Nanobody mutations against a DUF3310 domain-containing protein

Target sequence: MSALDTQVAGGHYKSLKIQPIEYIHANSIPFAEGSVIKYVTRWRDKGGLADLEKAKHFLELLIELEQRARGLE

Starting nanobody (numbered sequentially, not by an antibody scheme): QVQLVESGGGLVQAGGSLRLSCAASGSISSIDSLGWYRQAPGKQRELVAVIIGEDGTLYADSVEGRSTISSDNAKNTVYLQLSSLKPEDTAVYYCNAREIKDADTGEVEYYWGQGTQVTVSS

Folding the sequences together gives this model.
Amino acid sequence: MSALDTQVAGGHYKSLKIQPIEYIHANSIPFAEGSVIKYVTRWRDKGGLADLEKAKHFLELLIELEQRARGLE
Amino acid sequence: QVQLVESGGGLVQAGGSLRLSCAASGSISSIDSLGWYRQAPGKQRELVAVIIGEDGTLYADSVEGRSTISSDNAKNTVYLQLSSLKPEDTAVYYCNAREIKDADTGEVEYYWGQGTQVTVSS
């Protein structure tokens, strides 16, 4: 089994019609939002709760930045 | 435990520049976010810039284009370069770190430095 197949890249690809990286790039999704999509898509198969905490952290930072921008205006 | 020590603050004239440093020490292998907040008199502490994961960065709109956050992993140090400084940038600047303490439970902890004063005169 190749390194790609061993890392379940092929299996993950076969179970999804669109891989997260393809969706993110096709729509020019910014780094933080793209990271949320990546972690929410993969967490059950990879990082578990740690991946959800990473996605949560990105969401908290995005909310904080948006709230500050509106409050300063 | 993680310990954060800020330095590089001071008095600078408007239009000037400063580089802030945050040296991290202790059990730093589980840190997944390291960055800077600031607190001006009478205001809430706000995010300035942060490095997340492997070189991803986010900036507050108020400093975007005028700041650069960077790291030196050999020194376990994060830098915030501020330029085109305005009186509104006057604040205590705090280094902040986030640790995922337990990957299985998702337990996290946050650490703060004691702060370094930046004062921008007109």
């Amino acid at each position: 089994m190749s390194a790609l197949d061993t890392q379940v890249a092929g299996g993950h690809y076969k179970s999804l019609k669109i891989q997260p990286i393809e969706y993110i790039h096709a729509n020019s999704i910014p780094f933080a939002e793209g990271s949320v999509i990546k972690y929410v898509t993969r967490w059950r198969d990879k990082g578990g709760l740690a991946d959800l905490e990473k996605a949560k952290h990105f969401l908290e930072l995005l909310i904080e930045l948006e709230q500050r921008a509106r409050g300063l205006e | 435990q993680v310990q954060l020590v800020e330095s590089g603050g001071g008095l600078v004239q408007a239009g000037g520049s400063l580089r802030l440093s945050c040296a991290a020490s202790g059990s730093i292998s589980s840190i997944d976010s390291l960055g800077w907040y600031r607190q001006a008199p009478g205001k809430q502490r706000e995010l300035v810039a942060v490095i997340i994961g492997e070189d991803g960065t986010l900036y507050a709109d108020s400093v975007e284009g005028r700041s650069t956050i960077s790291s030196d992993n050999a020194k376990n140090t994060v830098y915030l370069q501020l330029s085109s400084l305005k009186p509104e940038d006057t604040a205590v600047y705090y280094c902040n770190a986030r640790e995922i303490k337990d990957a299985d439970t998702g337990e996290v902890e946050y650490y703060w430095g004691q702060g370094t004063q930046v004062t921008v005169s007109s």

All structures and outcomes here are computed predictions, not laboratory measurements.

1. The nanobody mutations p.Ile52Gln and p.Gly56Ile, both in CDR2, rank far lower than the starting design, our initial parent. In that parent, Ile52 rests against target Phe58 and Leu61, while Gly56 only grazes target Phe31. The candidate has no reliable binding pose. A polar amide may suit this greasy patch poorly, though replacing the flexible glycine could also matter.

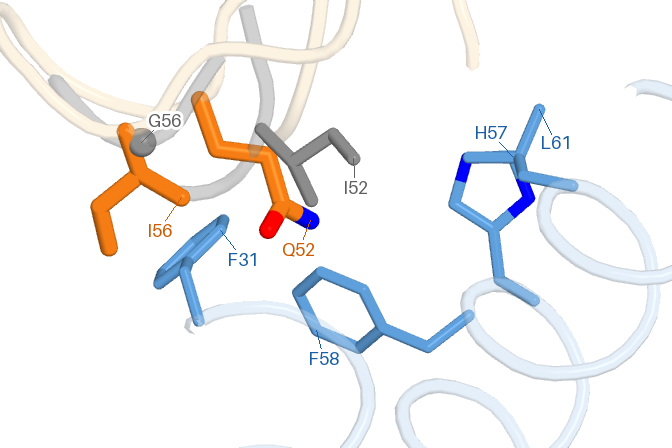
The p.Ile52Gln and p.Gly56Ile candidate overlaid on the parent's pose near target Phe31, His57, Phe58 and Leu61, with old side chains gray, new ones orange and target residues blue. These views use one predicted model apiece and draw its polar contacts as dashes; only those that persist from model to model count as bonds in the text.

2. In CDR3, p.Asp102Ser with p.Ala103Arg is predicted to diminish binding sharply. Asp102 has no stable target contact, and Ala103 just brushes target Gly47, Leu49 and Ala50. Such sparse contacts don't explain why the candidate cannot be confidently placed.

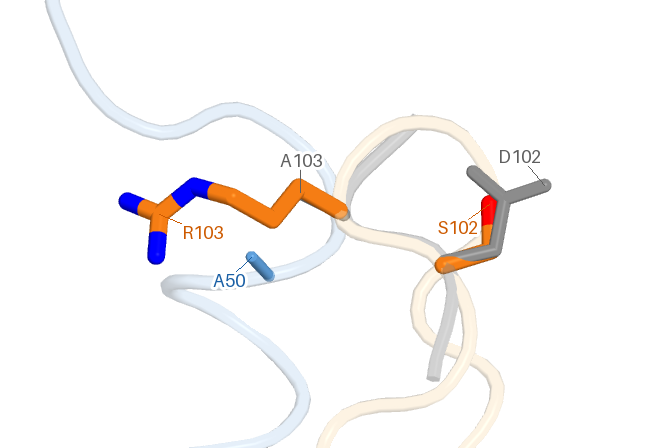
Mutations p.Asp102Ser and p.Ala103Arg near target Ala50, overlaid on the parent's pose.

3. Combining p.Ser33Val in CDR1 with p.Leu58Phe in CDR2 ranks much lower. The parent's Ser33 hydrogen-bonds to target His57, and its Leu58 nestles against target Ala32, Leu61 and Leu65. No dependable pose emerges. Valine lacks the hydroxyl for that bond, and a rigid ring may not fit where leucine does.

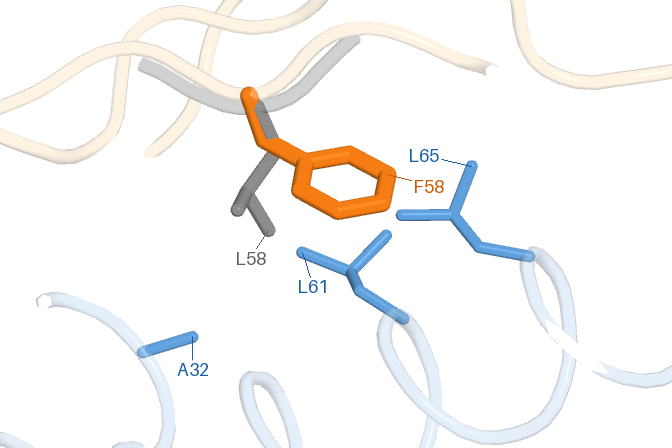
The p.Leu58Phe mutation overlaid on the parent's pose, with target Ala32, Leu61 and Leu65.

4. With p.Ser33Asn and p.Thr57Leu, the candidate again ranks far lower, and its placement is uncertain. Asparagine can hydrogen-bond, but its longer reach may not reproduce serine's geometry at target His57. The nanobody's Thr57, in CDR2, only skims target Phe31, yet its contribution cannot be excluded.

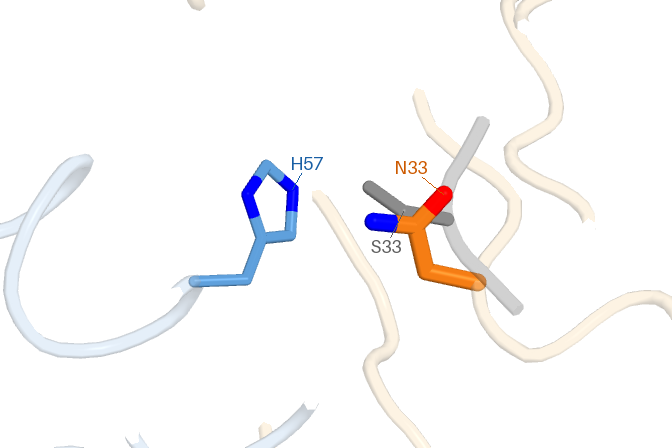
The p.Ser33Asn mutation beside target His57.

5. The pair p.Gly56Arg and p.Thr105Ser is predicted to diminish binding greatly. Both original residues are peripheral, Gly56 near target Phe31 and CDR3's Thr105 near target Leu49. The candidate finds no convincing pose, perhaps because the CDR2 turn needs backbone angles that glycine adopts most easily.

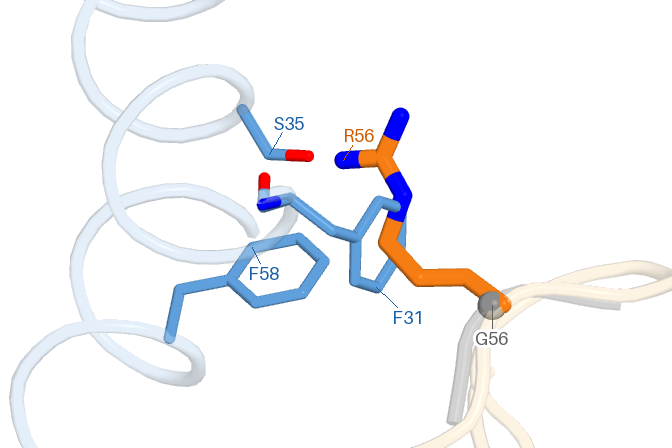
The p.Gly56Arg mutation overlaid on the parent's pose, near target Phe31, Ser35 and Phe58.

6. Introducing p.Arg98Asn and p.Gly106Trp into CDR3 ranks far below the parent. Arg98 salt-bridges to target Glu53, hydrogen-bonds to its backbone and leans on target His57. Asparagine has neither that charge nor that reach, while tryptophan adds bulk where Gly106 grazes target Leu49 and Glu53. Either could account for the unresolved pose.

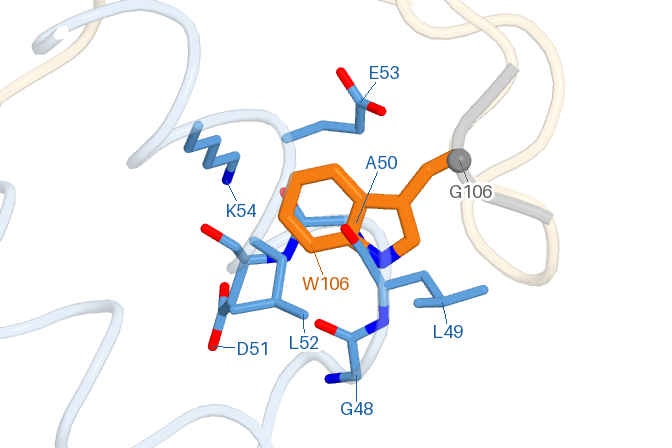
The p.Gly106Trp mutation overlaid on the parent's pose, alongside target Gly48 through Lys54.

7. Next, p.Ile52Val with p.Val108Asp ranks much lower, with no trustworthy pose. Valine offers less surface than isoleucine to target Phe58 and Leu61. Meanwhile, CDR3's Val108 lies against target Glu53, so aspartate there would plausibly bring like charges together.

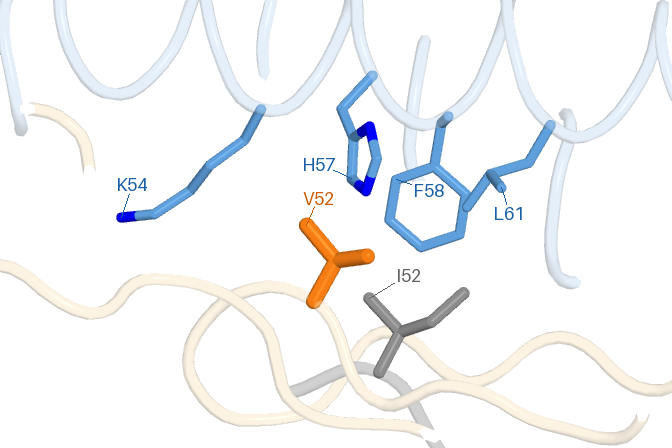
The p.Ile52Val mutation with target Lys54, His57, Phe58 and Leu61.

8. Together, p.Ser33Thr and p.Arg98Lys are predicted to diminish binding severely. Both are chemically conservative, but the candidate cannot be docked with confidence. Threonine adds a methyl beside target His57, and lysine lacks arginine's flat, multi-donor guanidinium for target Glu53. Shape may matter here as well as chemical class.

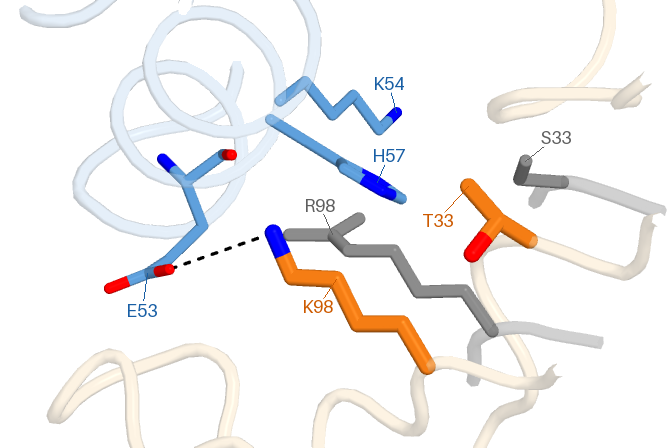
Mutations p.Ser33Thr and p.Arg98Lys near target Glu53, Lys54 and His57.

9. The CDR2 pair p.Gly56Leu and p.Tyr59Arg ranks far lower. The parent's Gly56 and Tyr59 make only glancing contact with target Phe31 and Leu65, respectively, which does little to explain the loss of a defined pose. A need for glycine would fit candidates 1 and 5 too, although each carries another mutation.

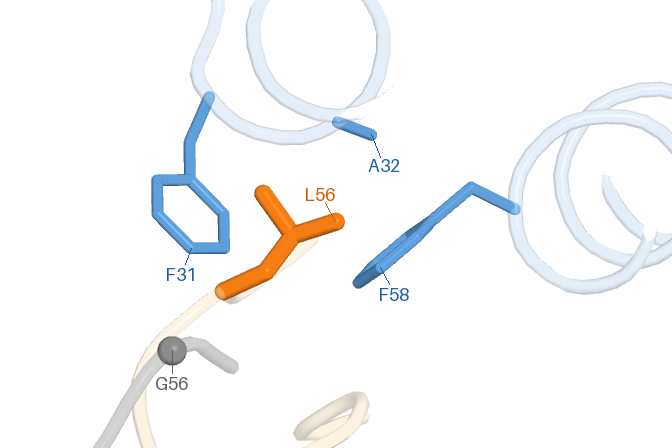
The p.Gly56Leu mutation near target Phe31, Ala32 and Phe58.

10. For p.Leu58Gln plus p.Gly106Ser, the ranking is much lower and the pose unreliable. Glutamine would put a polar group against target Ala32, Leu61 and Leu65, which offer no side-chain hydrogen bonds in return. Serine could also restrict CDR3 near target Leu49 and Glu53.

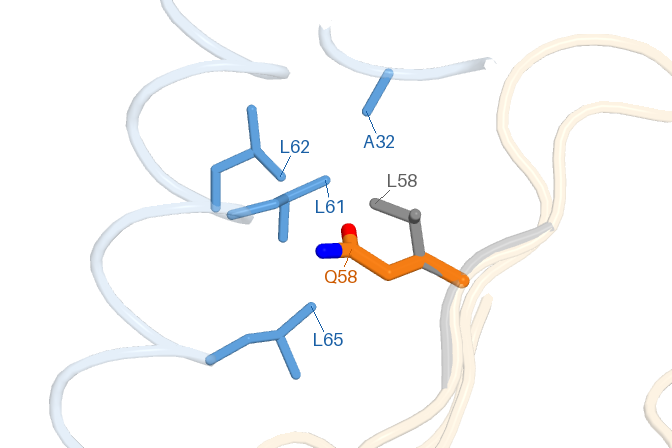
The p.Leu58Gln mutation overlaid on the parent's pose, with target Ala32, Leu61, Leu62 and Leu65.

11. Pairing p.Leu58Ser with p.Asp104Asn is predicted to diminish binding substantially, and no clear pose results. CDR3's Asp104 hardly reaches target Leu49, so suspicion falls on serine leaving the hydrophobic patch uncovered. Aromatic, amide and small polar replacements for the nanobody's Leu58 have all fared badly, though never alone.

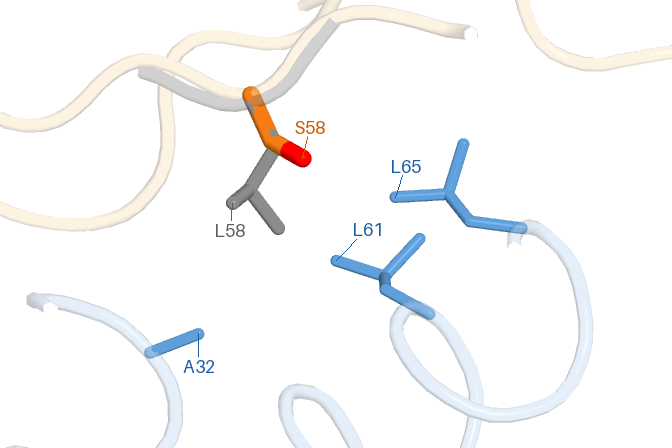
The p.Leu58Ser mutation overlaid on the parent's pose, facing target Ala32, Leu61 and Leu65.

12. The candidate with p.Ile52Ser and p.Tyr110Arg ranks lower, and its pose is uncertain. Serine probably cannot replace isoleucine's packing on target Phe58 and Leu61. CDR3's Tyr110 only brushes target His57 and Glu60, and there is no evidence that arginine pairs with that glutamate.

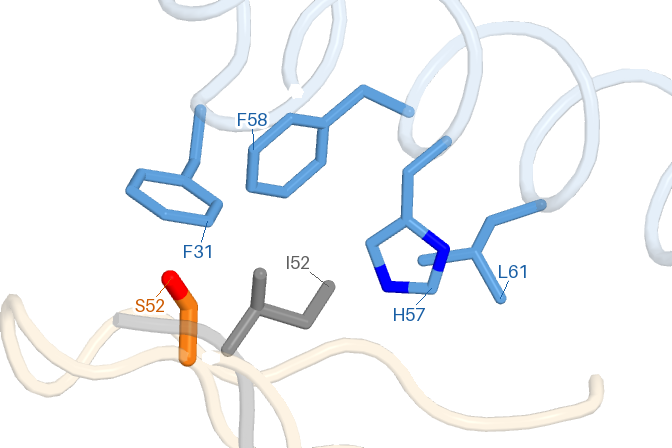
The p.Ile52Ser mutation with target Phe31, His57, Phe58 and Leu61.

13. Combining p.Ile31Met and p.Ile52Phe is predicted to boost binding greatly. Phe52 keeps isoleucine's contacts with target Phe58 and Leu61 and extends to target Phe31, while the nanobody's Val50 now meets target Leu61. CDR1 position 31 has no stable contact before or after. The ring filling an aromatic, hydrophobic patch is the likelier cause, although it is not tested alone. This candidate becomes the parent.

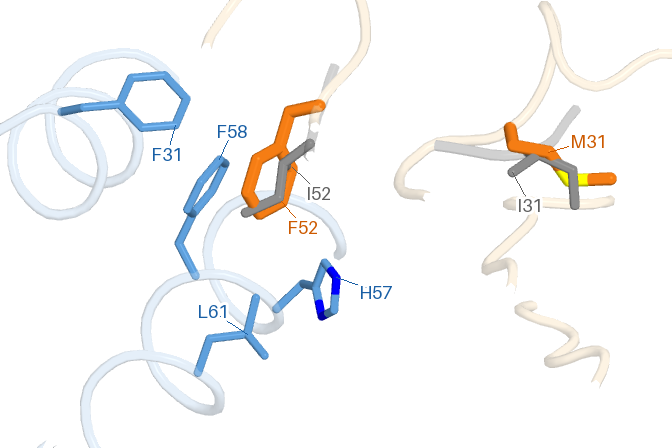
Mutations p.Ile31Met and p.Ile52Phe, with target Phe31, His57, Phe58 and Leu61.

14. On that background, p.Phe52Leu with p.Gly106Asn ranks lower. Leu52 still touches target Phe31, Phe58 and Leu61, and Asn106 just grazes target Glu53. Nanobody Asp55 gains a salt bridge to target Lys38 and a hydrogen bond to target Tyr39, and nanobody Ser33 settles against target His57. However, the nanobody loses Leu47's backbone hydrogen bond to target Glu64, Val50's packing on target Leu61 and Ile100's on target Ala50. Leucine may fill the patch less snugly, or losing Gly106 may shift CDR3. The parent keeps Phe52 and Gly106.

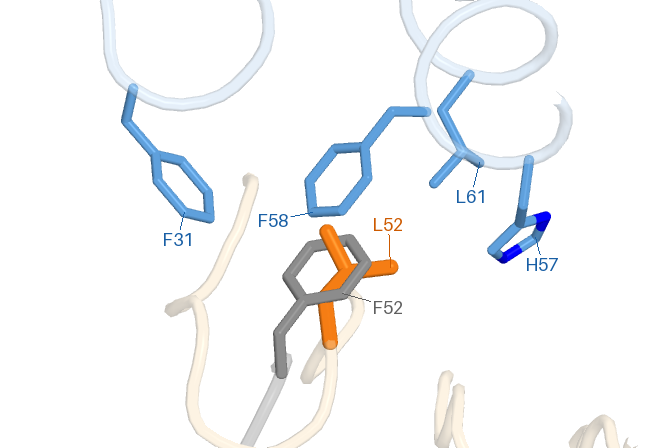
The p.Phe52Leu mutation among target Phe31, His57, Phe58 and Leu61.

15. Adding p.Lys101Pro and p.Ala103Arg to CDR3 ranks higher. Lys101 has no steady contact, whereas Pro101 sits against target Ala50, Glu53 and Lys54. In place of alanine's glancing touch, Arg103 hydrogen-bonds to target Lys46's backbone, rests on target Gly47 and forms a main-chain hydrogen bond with target Leu49. Nanobody Asp32 and Phe52 gain packing on target Lys54 and His57, respectively. Ser33's hydrogen bond, Val50's packing and Arg98's salt bridge are lost, so these look dispensable here. Since p.Ala103Arg also appears in candidate 2, its value seems to depend on context, perhaps on proline shaping the loop. Both mutations carry forward.

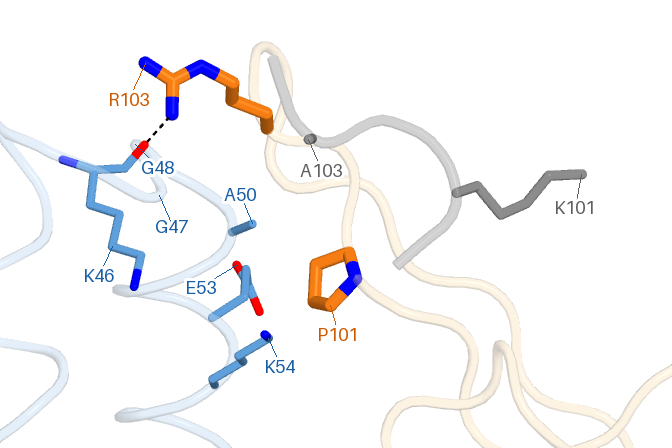
Mutations p.Lys101Pro and p.Ala103Arg with target Lys46, Gly47, Gly48, Ala50, Glu53 and Lys54.

16. Applied to this parent, p.Arg98Lys with p.Thr105Val is predicted to diminish binding sharply. Even without its salt bridge, Arg98 hydrogen-bonds to target Glu53's backbone and lies against target His57, whereas Thr105 merely brushes target Leu49. No reliable pose remains. As in candidate 8, positive charge alone seems insufficient at position 98, though the accompanying mutation leaves some doubt.

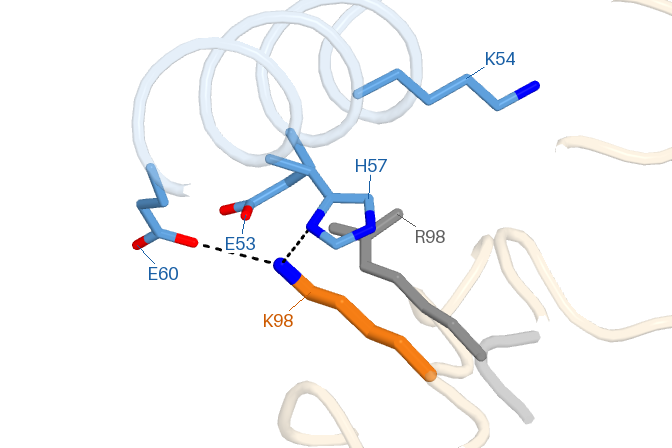
The p.Arg98Lys mutation near target Glu53, Lys54, His57 and Glu60.

The best design overall is candidate 15, carrying p.Ile31Met, p.Ile52Phe, p.Lys101Pro and p.Ala103Arg. It ranks far higher than the start, with a moderately confident predicted interface.

Final sequence: QVQLVESGGGLVQAGGSLRLSCAASGSISSMDSLGWYRQAPGKQRELVAVIFGEDGTLYADSVEGRSTISSDNAKNTVYLQLSSLKPEDTAVYYCNAREIPDRDTGEVEYYWGQGTQVTVSS

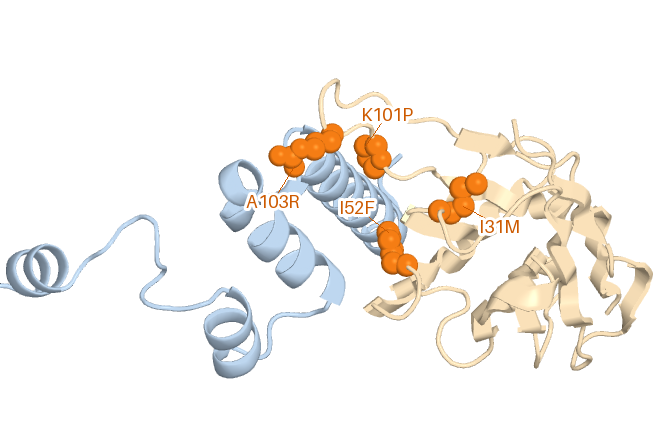
The final complex, with the target pale blue, the nanobody pale orange and mutated side chains as orange spheres.

For this target, the predictions favor hydrophobic coverage of its helical face. That means an aromatic ring at nanobody position 52 against target Phe31, His57, Phe58 and Leu61, and leucine at 58 against target Phe31, Ala32, Leu61 and Leu65. In CDR3, they favor arginine at 98 for target Glu53 and His57, and proline at 101 together with arginine at 103 to engage the region from target Lys46 to Lys54. Framework Glu46 adds a salt bridge to target Arg68, and framework Leu47 contacts target Glu64 and Leu65, though neither was varied.

With the caveat that all mutations come in pairs, the predictions disfavor small or polar residues at nanobody positions 52 and 58, a ring at 58, lysine or asparagine at 98, an acid facing target Glu53, and replacing the nanobody's Ser33, Gly56 or Gly106.